Biochemist: A lysine juts from a helix in the middle of the site on our target, a DUF4844 domain-containing protein from Mucilaginibacter sp.

The target reads: MKSLFTLMFIAVMTTVCAQEQSTMKVNPDARQKLSQFIQQSKFDGEPNTSFNGLSNPKLKPQLNALLNLAAKDFLATVSMHPTEKKFQDNIKKGLDRFNTYADELDTEDKERICHYFEELMDCVGLQSSNGLLNKWI

The starting binder, a nanobody numbered sequentially along its chain, reads: QVQLVESGGGLVQAGGSLRLSCAASRSVSNILAMGWYRQAPGKQRELVADIFIGGDTVYADSVKGRFTIARDNAKNTAYLQMNSLKPEDTAVYYCNAFVLGEDDVGLWGQGTQVTVSS

Structural biologist: That is target Lys72, which forms a salt bridge with binder Asp50 and a hydrogen bond with binder Asn96. All structures and binding changes here are computed, not measured in a lab.

Biochemist: The swaps are all in the binder. Lysine in place of both Phe98 and Val105: gain, loss, or wash?

Structural biologist: A large predicted loss. These CDR3 residues cover target Leu75, Ala76, Ser79 and Met80, a mostly nonpolar patch that probably resists buried charge. The variant has no reliable pose.

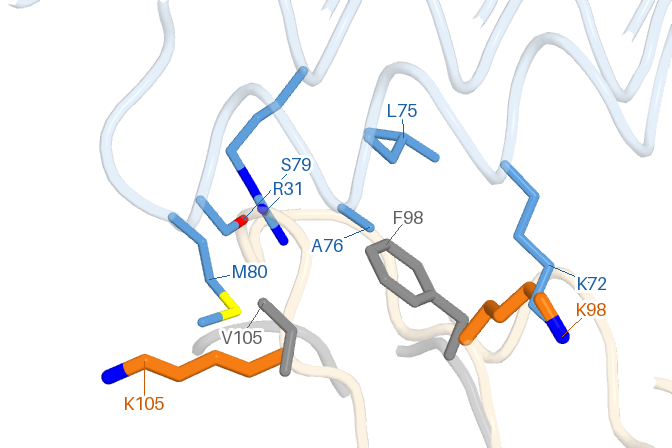
Lysines at binder 98 and 105 near target Leu75 and Met80, with old side chains gray, new ones orange and target residues blue. Dashes in these pictures mark polar contacts in a single prediction; the text follows the consensus of the predictions, so the two can differ.

Biochemist: With tryptophan in place of Asp50, tyrosine of Asn96, asparagine of Asp104 and isoleucine of Val105, is binding more or less avid?

Structural biologist: Far less, the prediction suggests. Placement is uncertain, but replacing both partners of target Lys72 with bulky rings is a plausible cause.

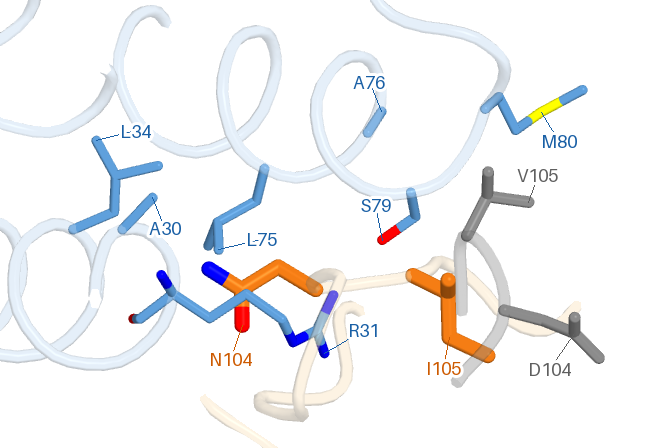
Asparagine at binder 104 and isoleucine at 105, near target Arg31, Ser79 and Met80.

Biochemist: Would glutamate in place of Asp50, valine of Asp56, glycine of Asp103 and proline of Asp104 beat the starting design?

Structural biologist: It is expected to fall far short, with no clear docking. Valine cannot keep Asp56's side-chain chemistry beside target Asn64, its hydrogen-bond partner, and the longer glutamate may misalign the salt bridge.

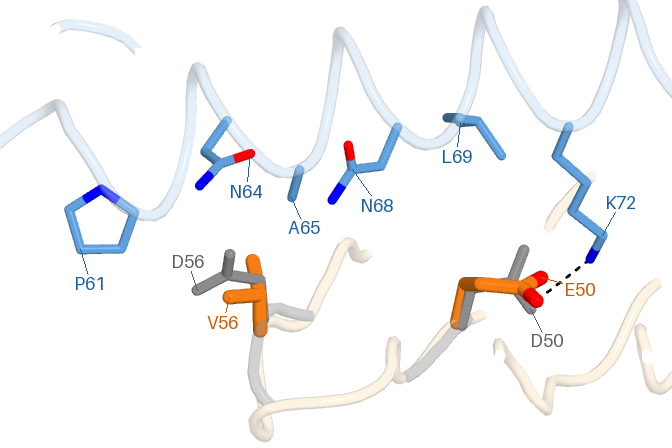
Valine at binder 56 and glutamate at 50, near target Asn64 and Lys72.

Biochemist: Does binding get worse or better with aspartate in place of Ala33, asparagine of Asp56, aspartate of Val99 and threonine of Leu100?

Structural biologist: Better, as modelled, making this the current lead. In CDR1, Ala33 only grazes target Lys72, whereas Asp33 forms a salt bridge with it. That may outweigh the hydrogen bond lost at 56 and Thr100's lighter contact with target Ser35. Asp99 has no lasting contact.

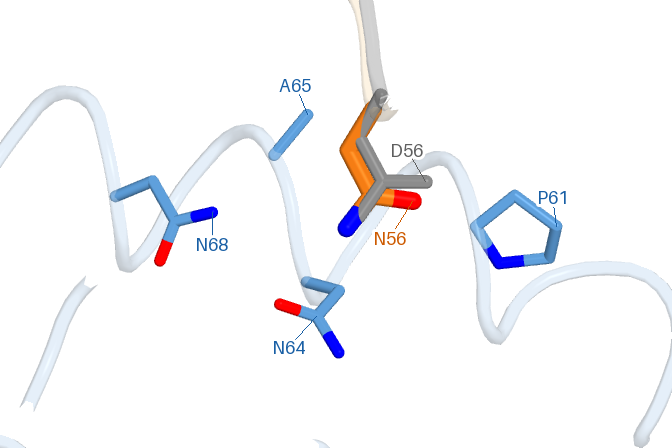
Asparagine in place of binder Asp56, near target Asn64 and Ala65.

Biochemist: Does histidine in place of Leu32, tryptophan of Phe52, proline of Val58 and asparagine of Asp104 make a stronger binder?

Structural biologist: No, it is predicted to be much weaker, and cannot be placed reliably. In the lead, Leu32 rests against target Ser35, Ile38 and Gln39, while Phe52 and Val58 in CDR2 meet target Leu69. Reshaping them could disturb both patches.

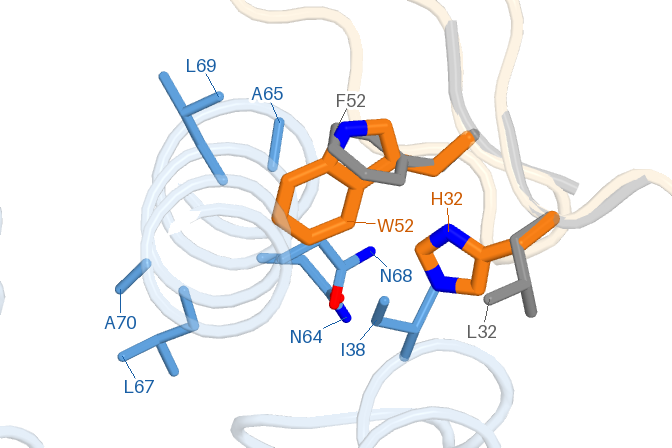
Tryptophan at binder 52 and histidine at 32, near target Ile38, Asn68 and Leu69.

Biochemist: Could serine in place of Phe52 and tyrosine in place of Phe98 cost some grip?

Structural biologist: Yes, the modelled grip loosens greatly. Little Ser52 gives up the ring's contacts with target Asn68 and Leu69. Tyr98 hydrogen-bonds to target Ser35, but the binder shifts and its Asp33 loses the salt bridge.

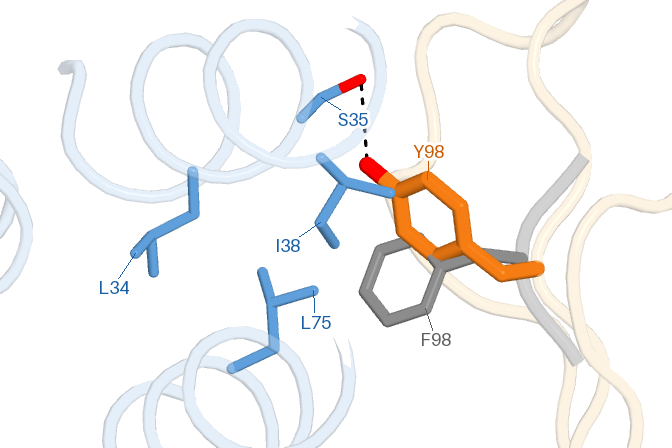
Tyrosine in place of binder Phe98, near target Ser35, Ile38 and Leu75.

Biochemist: Valine in place of Asp33, tyrosine of Asp50, aspartate of Phe52 and leucine of Glu102: gain, loss, or wash?

Structural biologist: A heavy computed loss, leaving no trustworthy pose. Both acids that pair with target Lys72 disappear along with the Phe52 ring, which probably strips the core of the interface.

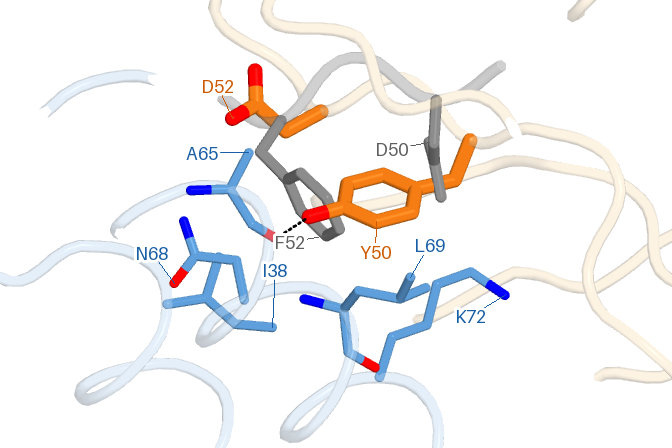
Tyrosine at binder 50 and aspartate at 52, near target Leu69 and Lys72.

Biochemist: After isoleucine in place of Val58 and lysine in place of Phe98, does it bind more or less avidly?

Structural biologist: Much less, by prediction, with the geometry unresolved. Phe98 lies against target Lys72, Leu75 and Ala76, so lysine would presumably face both like charge and greasy surface. Isoleucine may contribute too.

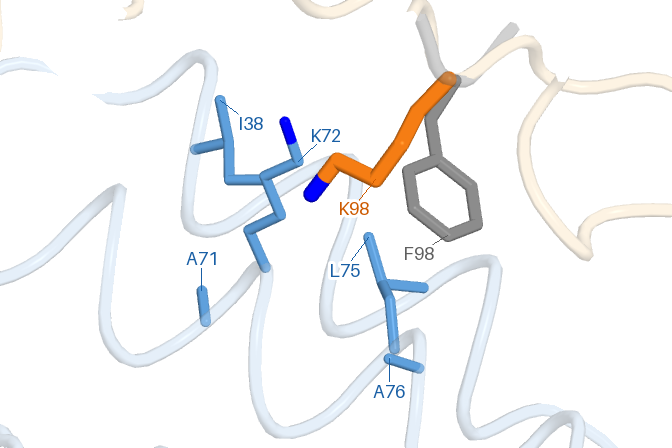
Lysine in place of binder Phe98, near target Lys72, Leu75 and Ala76.

Biochemist: If built, would a variant with aspartate in place of Leu32 and valine in place of Thr100 beat the current lead?

Structural biologist: It is expected to trail badly, and no convincing complex emerges. Thr100 only skims the target, so I suspect the charge introduced where Leu32 meets target Ile38.

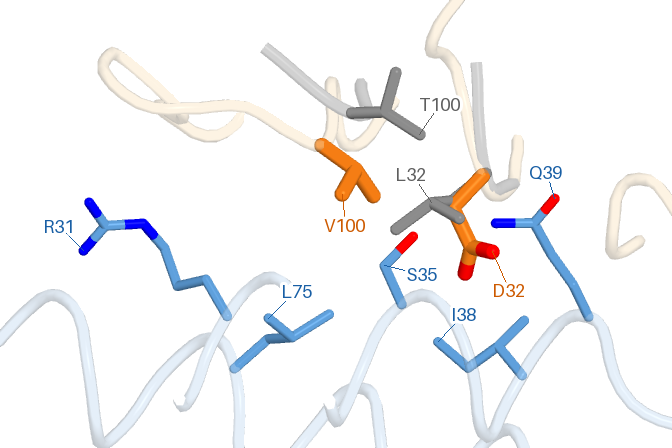
Aspartate at binder 32 and valine at 100, near target Ser35, Ile38 and Gln39.

Biochemist: Is binding worse or better with valine in place of Phe52 and aspartate in place of Glu102?

Structural biologist: Far worse, as computed, without a dependable pose. Glu102 has no settled partner, so the likelier cause is that valine cannot span target Asn68 and Leu69 as the ring does.

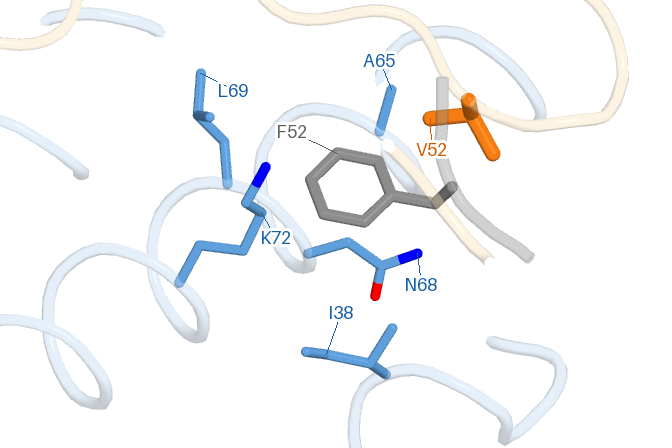
Valine in place of binder Phe52, near target Asn68 and Leu69.

Biochemist: Is it stronger with phenylalanine in place of Leu32, leucine of Phe52, serine of Glu102 and proline of Asp104?

Structural biologist: No, predicted binding is far weaker and the docking uncertain. Positions 32 and 52 stay hydrophobic, so shape may matter. Proline could also upset Asp104's backbone hydrogen bond to target Ser79.

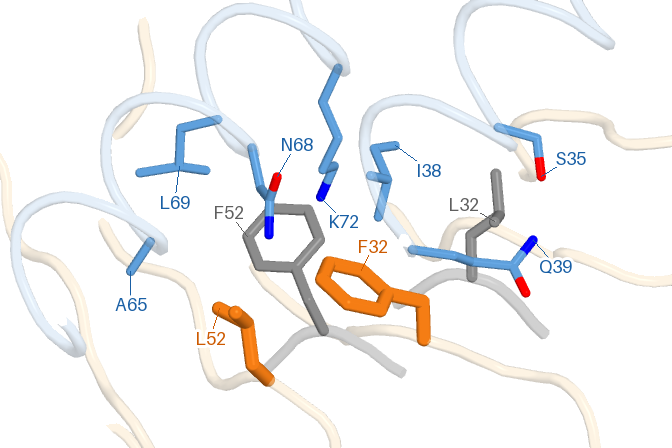
Phenylalanine at binder 32 and leucine at 52, near target Ile38 and Leu69.

Biochemist: Could glycine in place of Asp103 and phenylalanine in place of Gly106 loosen the grip?

Structural biologist: No, the predicted grip tightens, and this becomes the current lead. Neither old residue holds the target, but Phe106 now covers target Lys72, Leu75 and Ala76. That added packing plausibly compensates for Phe98 leaving the lysine and Asp104 losing its backbone bond.

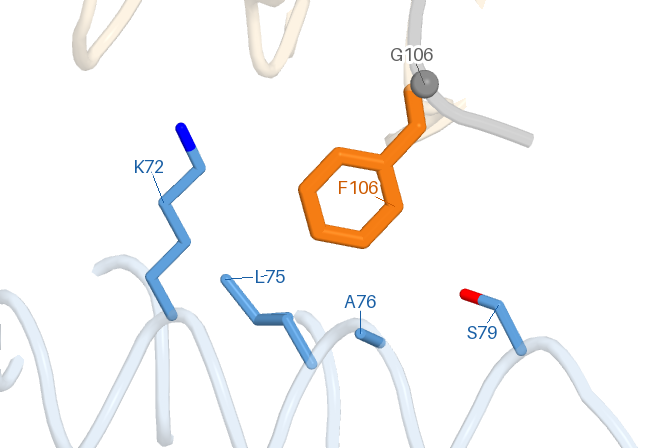
Phenylalanine in place of binder Gly106, near target Lys72, Leu75 and Ala76.

Biochemist: Quick check on isoleucine in place of Asn56 and asparagine in place of Asp104: gain, loss, or wash?

Structural biologist: A large modelled loss. Ile56 keeps target Pro61 but loses Ala65, and residue 104 moves from target Arg31 to Gln39. The binder shifts, making new contacts but pulling its Leu32 off its patch, which may be the cost.

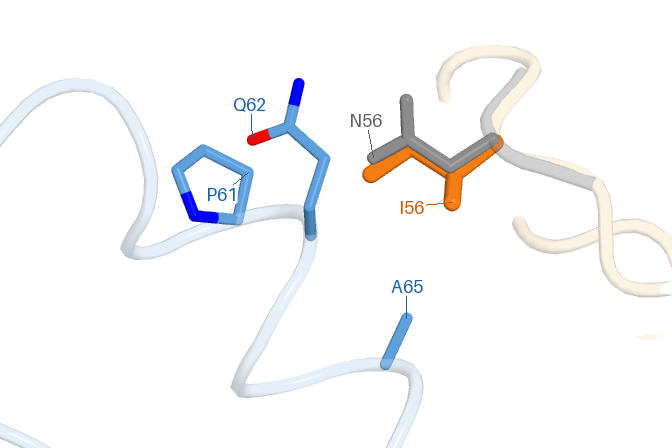
Isoleucine in place of binder Asn56, near target Pro61 and Ala65.

Biochemist: With tyrosine in place of Val58 and methionine in place of Phe98, is binding more or less avid?

Structural biologist: More avid, by prediction, so both swaps join the current lead. The larger Tyr58 keeps target Leu69 and reaches Leu66, while flexible Met98 trades target Leu75 for Ile38 and Lys72. The binder's backbone at 99, 101 and 103 also gains hydrogen bonds to target Arg31. Either swap could be responsible.

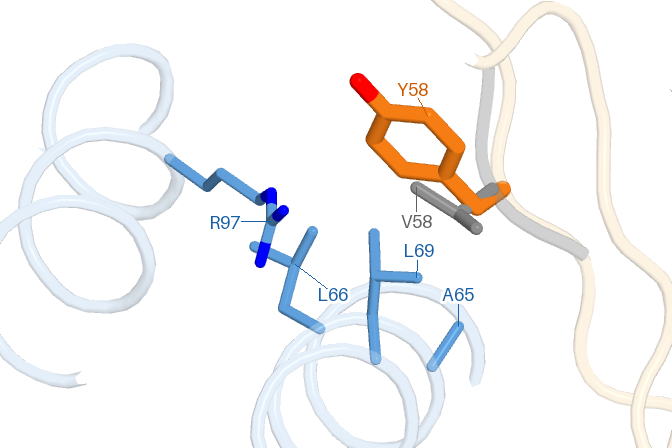
Tyrosine in place of binder Val58, near target Leu66 and Leu69.

Biochemist: Would isoleucine in place of Leu32 and asparagine in place of Gly101 beat that lead?

Structural biologist: It is predicted to fall far behind. Ile32 retains target Ile38 but loses Ser35 and Gln39, and binder 99 and 101 lose their bonds to target Arg31. Perhaps the loop needs glycine's flexibility.

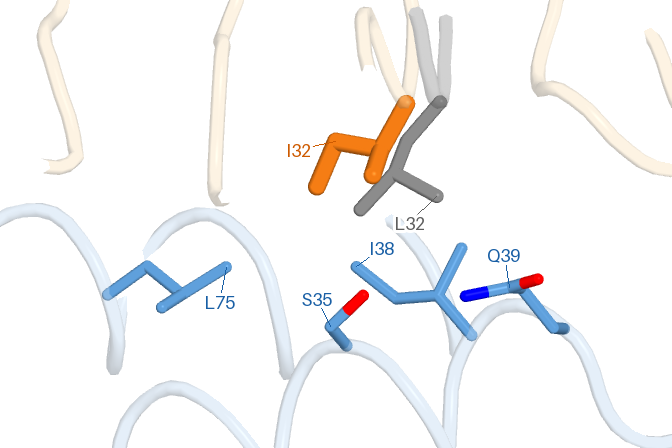
Isoleucine in place of binder Leu32, near target Ser35, Ile38 and Gln39.

Biochemist: Is binding worse or better with methionine in place of Phe52, isoleucine of Tyr58, glutamine of Gly103 and aspartate of Val105?

Structural biologist: Much worse, as computed, with no credible placement. Both rings on target Leu69 vanish, a glycine bonded to target Arg31 goes, and a charge replaces the valine on target Leu75. Any of these could hurt.

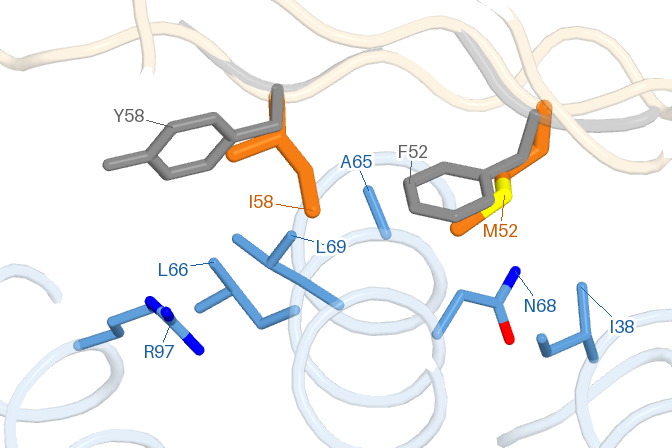
Isoleucine at binder 58 and methionine at 52, near target Leu66 and Leu69.

Biochemist: Which design is best overall?

Structural biologist: The lead carrying Asp33, Asn56, Tyr58, Met98, Asp99, Thr100, Gly103 and Phe106. Its predicted binding is far better than the start's, and its interface is confidently modelled.

It reads: QVQLVESGGGLVQAGGSLRLSCAASRSVSNILDMGWYRQAPGKQRELVADIFIGGNTYYADSVKGRFTIARDNAKNTAYLQMNSLKPEDTAVYYCNAMDTGEGDVFLWGQGTQVTVSS

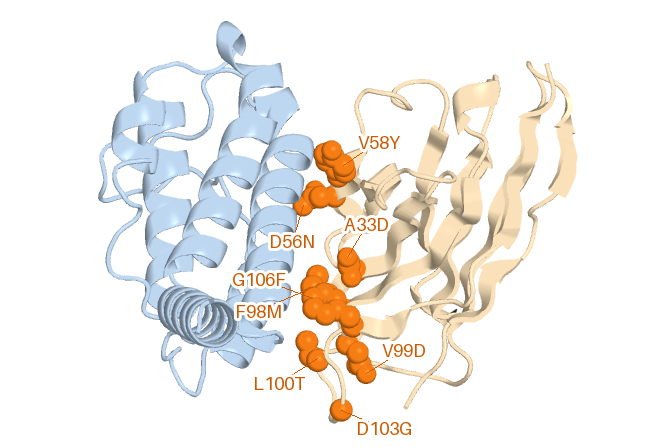
The whole final complex, target pale blue and binder pale orange, with side chains that differ from the start as orange spheres.

Biochemist: What does this target want from a binder?

Structural biologist: The predictions favor short acids at binder 33 and 50, plus Asn96, around target Lys72. Flanking them, they favor leucine at 32 against target Ile38, aromatic rings at 52 and 58 over target Leu69, and nonpolar side chains at 98, 105 and 106 across target Ile38, Leu75 and Ala76. A glycine-rich CDR3 offers its backbone to target Arg31.

Since no swap appears alone, individual roles remain inferences. Still, the predictions argue against removing the lysine's partners, replacing binder Leu32 or Phe52, or putting charge at binder 32, 98 or 105.